The target is antibiotic biosynthesis monooxygenase from Epibacterium ulvae. Its site is a mostly helical surface with adjoining loops, and the binder is a 112-residue nanobody (VHH).

Target sequence: MVKEAAIISLFPVEEFFGELLTLIESMLDKTRTFEGCEQACLMRSDDPAEVVIFTLWSSAEAYQTYVDWRIESGGLLTVQGMIEQDIKIKSYQVVA

Starting nanobody: EVQLVESGGGLVQAGGSLRLSCVASGIDIENHVQAWYRQPPGNERDWVATIYRSATYYADSVKGRFTVSRDNAKNTLYLQMNSLEPEDTATYYCWDYRVMIWGQGTLVTVSS

This is the structural model for those sequences.
Amino acid sequence: MVKEAAIISLFPVEEFFGELLTLIESMLDKTRTFEGCEQACLMRSDDPAEVVIFTLWSSAEAYQTYVDWRIESGGLLTVQGMIEQDIKIKSYQVVA
Amino acid sequence: EVQLVESGGGLVQAGGSLRLSCVASGIDIENHVQAWYRQPPGNERDWVATIYRSATYYADSVKGRFTVSRDNAKNTLYLQMNSLEPEDTATYYCWDYRVMIWGQGTLVTVSS
């Protein structure tokens, strides 16, 4: 059984940085309730400003089910109003 | 129950202006980040403008033409839309980032 990790990078508009963190933290409360979600970490860097979300999933299928739900609920699109670059999303198979 | 209700949409000729309103009930919007989004016919919902206290930020396609503002005493978010173009035709929605809810939307149609 191969675990899946996902990394999402958000590049906040300066004035909304704190509020973006609050929004994402609220979204991760829901993320952690999904079957197969093993970890969810919210991280920041200040120079340059970046918000990074790491999630770990028991399988690629578990991750994809969550992604489909997040897209259908519209939550992913709503971060557009708080960021100044396109969202960067990449997933990885866990090797070790 | 928290509700956001948009109004002010309608039919307008290109070059015209409209002012949209979003009245909130069940919450006090003063310290909330709020935004306008729009959904053109047959397309996805796109971000238009965001306001938090005195800070505002706009999509490139509307900069200089649209102004987002807020009247905290009336618990109302506004979008002043000037120099409207046919490409601005959409259903406009207000969004509140704290409670994560949408309004029902108000249709804006810009004719050439």

Numbering is sequential along each chain and follows no antibody scheme. All structures and binding outcomes here come from computation rather than measurement. Each trial makes substitutions in the current lead, the best nanobody so far.

## Trial 1: Tyr57Asp

Binder Tyr57, in CDR2, rests against target Val13 and Phe16. Does Tyr57Asp weaken the interaction?

Yes, the predicted interaction weakens. No reliable pose emerges, but a short, charged aspartate probably covers these hydrophobic residues poorly.

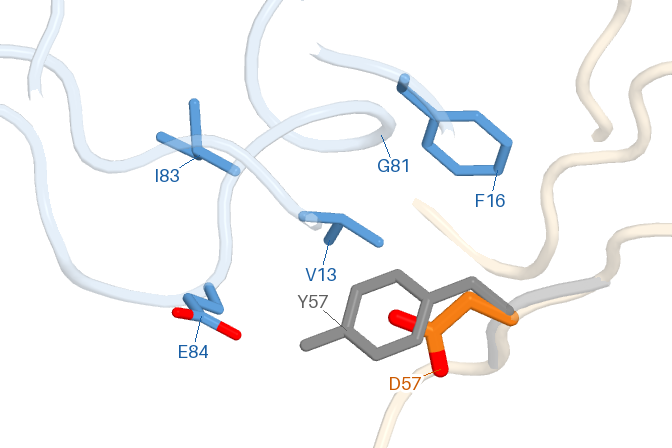
Tyr57Asp overlaid on the earlier pose, with the old side chain gray, the new one orange, and target residues including Val13 and Phe16 blue. The close-ups each come from a single predicted structure, whose polar contacts are dashed; the text goes by what most predictions agree on, which may be fewer bonds.

## Trial 2: Tyr52Asn

Binder Tyr52, in CDR2, touches target Phe16 and Glu19 and hydrogen-bonds to the latter. Which way does affinity move with Tyr52Asn?

Sharply downward, in the prediction. The new contacts are uncertain, but asparagine may be too small to replace the ring against target Phe16.

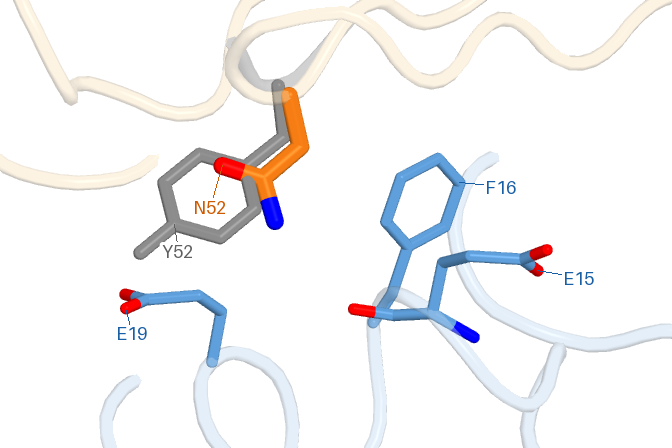
Tyr52Asn on the earlier pose, beside target Glu15, Phe16 and Glu19.

## Trial 3: Val33Thr + Tyr97Ile

Binder Val33, in CDR1, contacts target Glu19 and Met82. Binder Tyr97, in CDR3, meets target Leu23 and Met82 and hydrogen-bonds to the Thr78 backbone. Does Val33Thr + Tyr97Ile loosen the binder's hold?

Yes, the modelled hold is reduced, and the pose is unsettled. Added polarity at 33 or loss of the tyrosine's hydrogen bond could contribute, but the two cannot be separated.

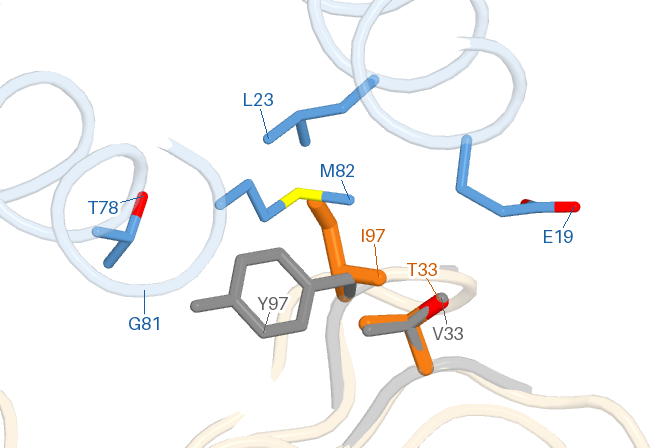
Val33Thr + Tyr97Ile on the earlier pose, near target Glu19, Leu23, Thr78 and Met82.

## Trial 4: Thr50His

Binder Thr50, in CDR2, lies against target Phe16 and hydrogen-bonds to the backbone of target Gly81. Does Thr50His weaken binding?

Yes, predicted binding is far weaker, with no dependable pose. The ring may be too bulky for a position so close to the target's backbone.

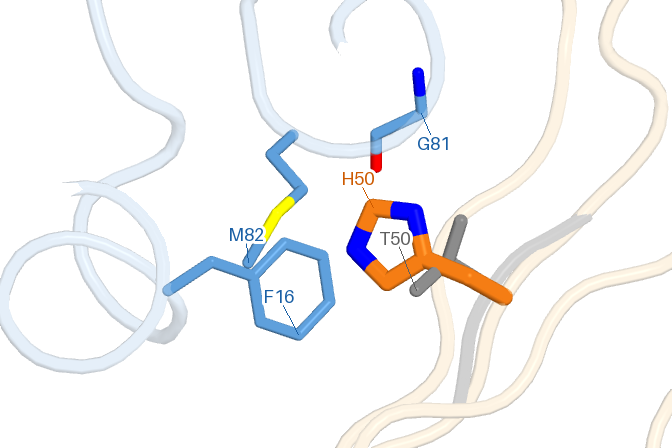
Thr50His on the earlier pose, beside target Phe16, Gly81 and Met82.

## Trial 5: Tyr52Pro

Where does affinity go when Tyr52Pro replaces the binder ring that meets target Phe16 and Glu19?

Computed affinity falls steeply, and the binder cannot be placed with confidence. Proline lacks tyrosine's reach and may also distort CDR2.

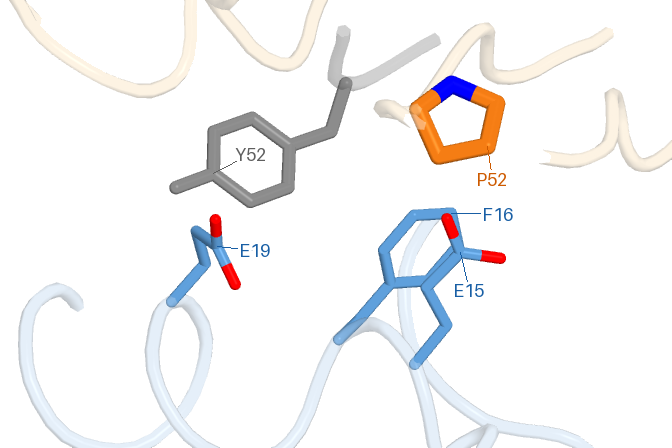
Tyr52Pro with target Glu15, Phe16 and Glu19.

## Trial 6: Thr50Val

Binder Thr50 touches target Phe16 and offers its hydroxyl to the Gly81 backbone. Does Thr50Val reduce the hold?

Yes, the expected hold is greatly reduced, and no clear pose emerges. Valine has nearly threonine's shape but no hydroxyl, which suggests that the hydrogen bond matters in addition to size.

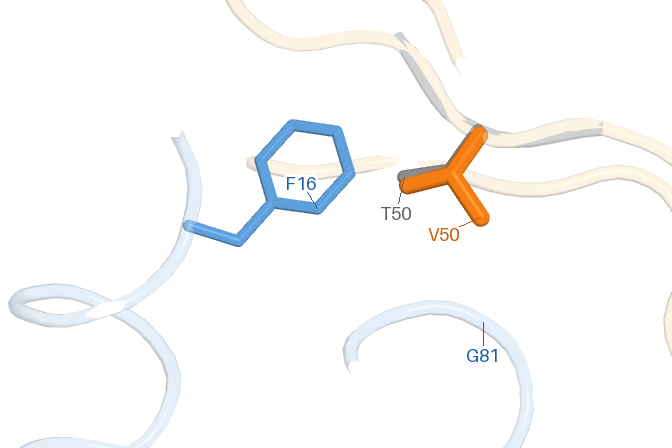
Thr50Val on the earlier pose, beside target Phe16 and Gly81.

## Trial 7: Val33Pro + Ala55Gly

Binder Val33 meets target Glu19 and Met82, while Ala55 in CDR2 touches target Glu15. Does Val33Pro + Ala55Gly weaken the interaction?

Yes, the modelled interaction is much weaker, and its geometry is uncertain. Proline constrains a backbone and glycine frees it, so either might disturb its loop.

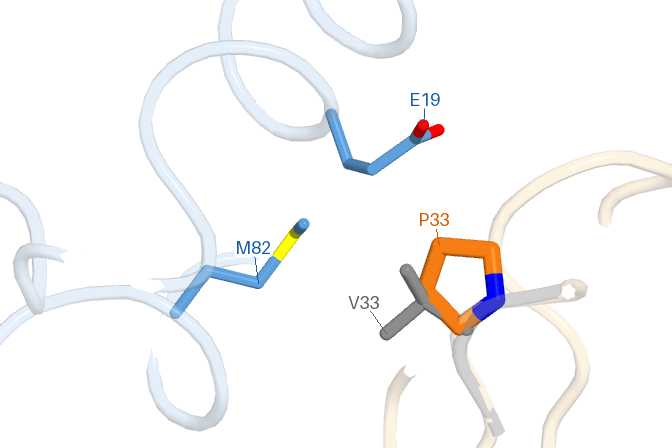
Val33Pro on the earlier pose, near target Glu19 and Met82.

## Trial 8: Tyr97Pro

Binder Tyr97 spans target Leu23, Met82 and the Thr78 backbone. In which direction does Tyr97Pro move affinity?

Far downward, by prediction. There is no trustworthy pose, but proline offers no side-chain hydrogen bond and may bend CDR3 out of shape.

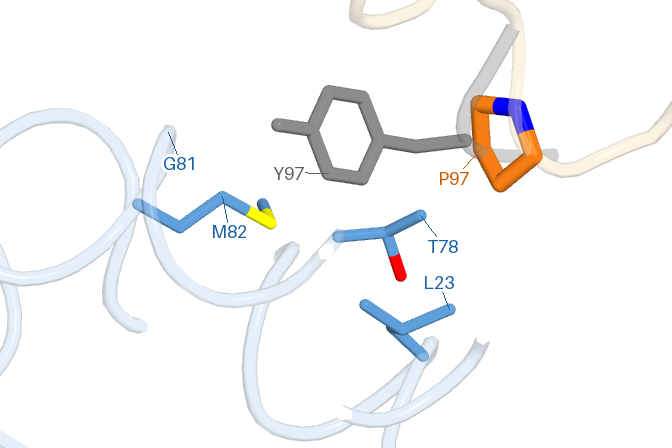
Tyr97Pro on the earlier pose, near target Leu23, Thr78 and Met82.

## Trial 9: Tyr52Thr + Tyr57Trp

Both binder tyrosines touch target Phe16, with position 52 also reaching target Glu19 and position 57 target Val13. Does Tyr52Thr + Tyr57Trp loosen the hold?

Yes, the computed hold is far looser, and the contacts are unresolved. Losing the ring at 52 could suffice, given the earlier trials, so the tryptophan's effect is unknown.

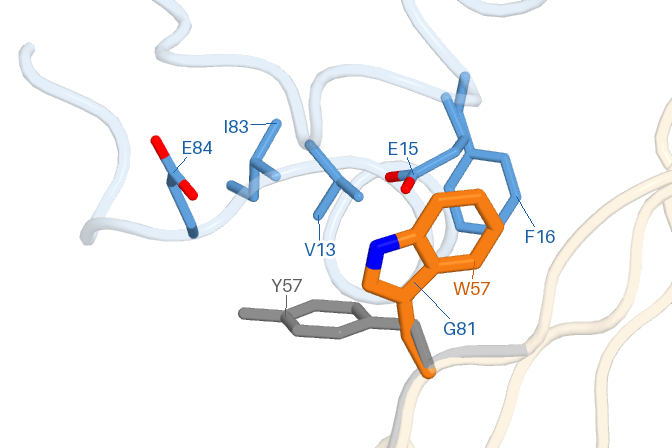
Tyr57Trp on the earlier pose, near target Val13, Phe16, Ile83 and Glu84.

## Trial 10: Met100Gln

Binder Met100, in CDR3, leans on target Leu23. Does Met100Gln weaken the interaction?

No, the predicted interaction tightens, and this variant replaces the starting design as the current lead. Glutamine keeps the contact with target Leu23 and adds a hydrogen bond to target Ser26. Its similar length and polar tip probably suit this boundary between hydrophobic and polar surface.

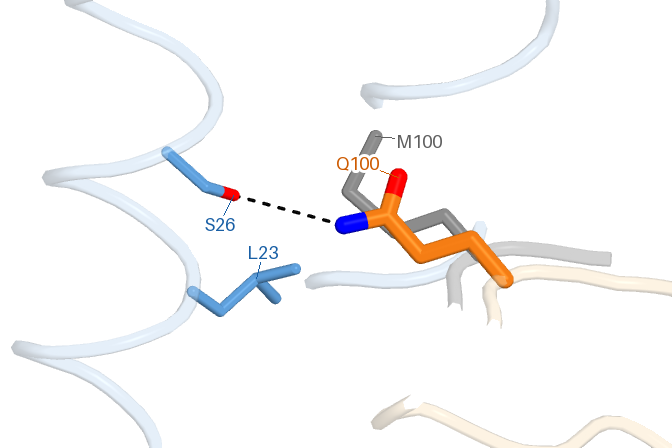
Met100Gln with target Leu23 and Ser26.

## Trial 11: Thr50Arg

Which way does affinity move when Thr50Arg replaces the binder's link to target Phe16 and the Gly81 backbone?

Steeply downward in the model, with no settled pose. Arginine can donate hydrogen bonds but is probably much too long to reproduce threonine's.

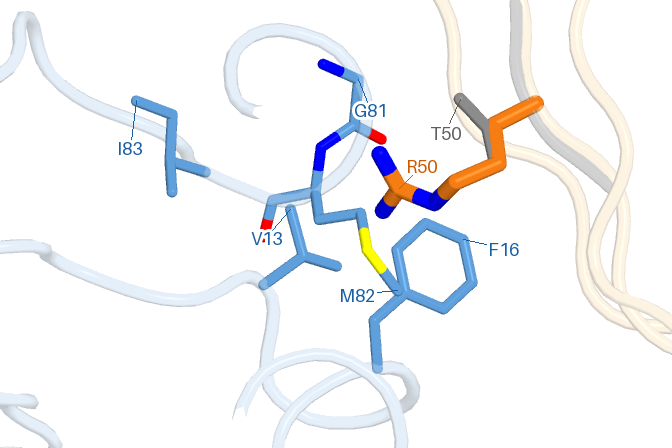
Thr50Arg on the earlier pose, near target Phe16, Gly81 and Met82.

## Trial 12: Val33Leu + Tyr97Asn

In the current lead, Val33 touches target Glu19 and Met82. Binder Tyr97 contacts target Leu23, Thr78 and Met82, and still bonds to the Thr78 backbone. Does Val33Leu + Tyr97Asn reduce the hold?

No, the predicted hold becomes firmer, and both substitutions join the current lead. Leucine keeps valine's contacts and also reaches target Phe16. Asparagine stays against target Met82 and trades tyrosine's other contacts for hydrogen bonds to the side chain and backbone of target Glu19. Elsewhere, binder Tyr37 loses its packing against target Thr78. Fuller hydrophobic contact, the new bonds or both may explain the gain.

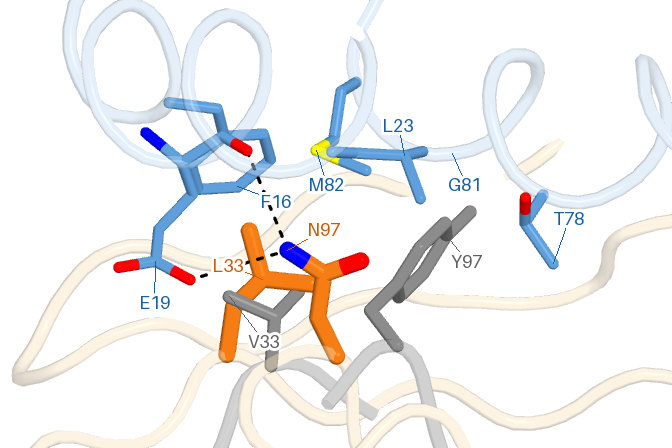
Val33Leu + Tyr97Asn with target Phe16, Glu19, Thr78 and Met82.

## Trial 13: Leu33Asn

Binder Leu33 now sits against target Phe16, Glu19 and Met82. Does Leu33Asn weaken binding?

Yes, computed binding is far weaker, and the pose becomes unreliable. Asparagine is close to leucine in size, so its polarity beside two hydrophobic side chains is the likely problem.

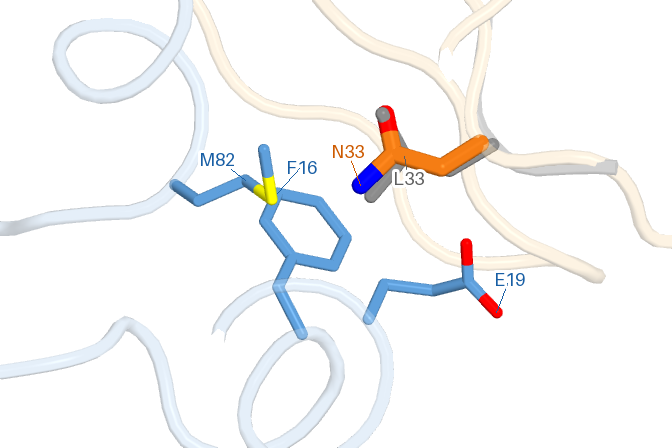
Leu33Asn on the earlier pose, beside target Phe16, Glu19 and Met82.

## Trial 14: Tyr52Gly

Binder Tyr52 still lies against target Phe16 and Glu19. Where does Tyr52Gly take affinity?

Predicted affinity drops a long way. Glycine only grazes target Glu15 and Phe16, supporting the idea that this position needs the ring's broad surface.

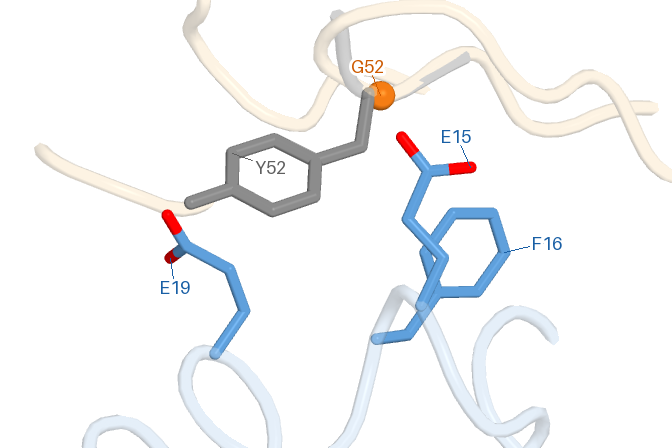
Tyr52Gly with target Glu15, Phe16 and Glu19.

## Trial 15: Trp95Tyr

Binder Trp95, in CDR3, rests on target Thr78. Does Trp95Tyr loosen the hold?

No, the modelled hold is essentially unaffected, and the current lead keeps tryptophan. Tyrosine also meets target Thr78, although binder Asn97 loses its hydrogen bond to the side chain of target Glu19. Either aromatic residue seems adequate here.

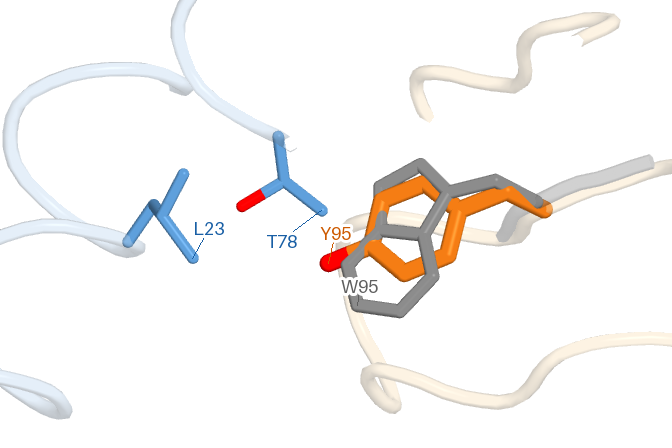
Trp95Tyr with target Leu23 and Thr78.

## Trial 16: Tyr57Lys

In the current lead, Tyr57 contacts target Val13, Phe16 and Glu84. Does Tyr57Lys weaken the interaction?

No, the interaction is predicted to tighten, and lysine is kept. It still touches target Val13 and Phe16, and gives up the Glu84 contact while gaining a hydrogen bond to the backbone of target Ile83. Unlike aspartate, lysine has a long hydrocarbon stem and a hydrogen-bond donor at its tip, which probably explains the difference.

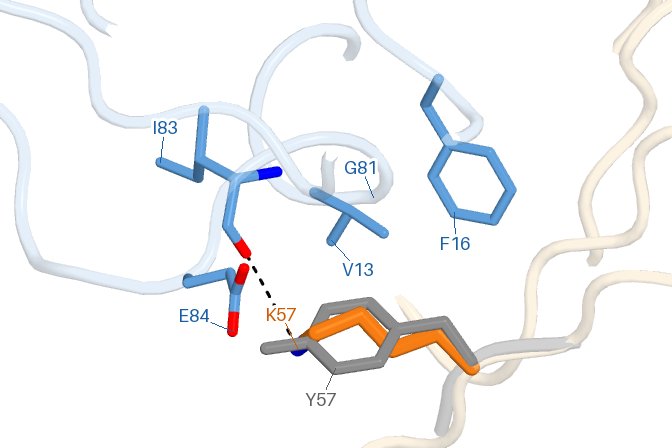
Tyr57Lys with target Val13, Phe16, Ile83 and Glu84.

## Which design is best overall?

The best carries Val33Leu + Tyr57Lys + Tyr97Asn + Met100Gln. It is predicted to bind far better than the start, with a confidently modelled interface.

Final nanobody: EVQLVESGGGLVQAGGSLRLSCVASGIDIENHLQAWYRQPPGNERDWVATIYRSATKYADSVKGRFTVSRDNAKNTLYLQMNSLEPEDTATYYCWDNRVQIWGQGTLVTVSS

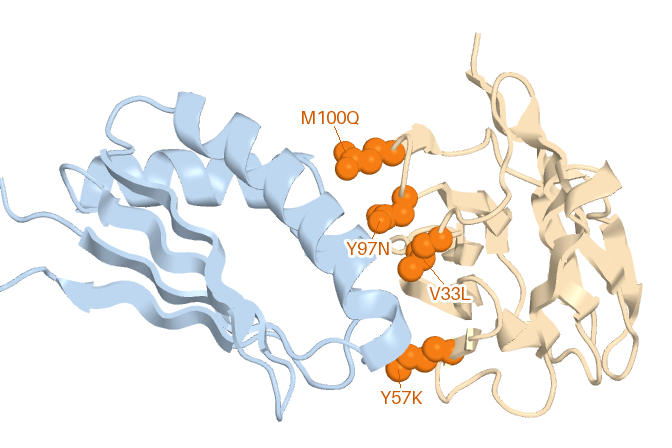
The whole final complex, with the target pale blue, the binder pale orange and the side chains that differ from the start as orange spheres.

## What does this target want from a binder?

The predictions favor hydrophobic cover over target Phe16 and Met82, with hydrogen bonds around it. On the binder, that means leucine at 33, tyrosine's ring at 52, and a small threonine at 50 whose hydroxyl reaches the backbone of target Gly81.

Nearby, they favor long side chains with polar tips: lysine at 57 for the backbone of target Ile83, and glutamine at 100 for target Ser26. Asparagine at 97, bonding to target Glu19, is supported only together with leucine at 33. Position 95 accepts tryptophan or tyrosine.

In the final model, binder framework residues Tyr37, Arg45, Trp47 and Trp102 line the target's Leu77 to Gly81 stretch, and binder Arg98 forms a salt bridge with target Glu19, though no trial tests these positions.

The predictions argue against bulk or a missing hydroxyl at 50, small residues at 52, asparagine at 33, aspartate at 57, and proline at 52 or 97.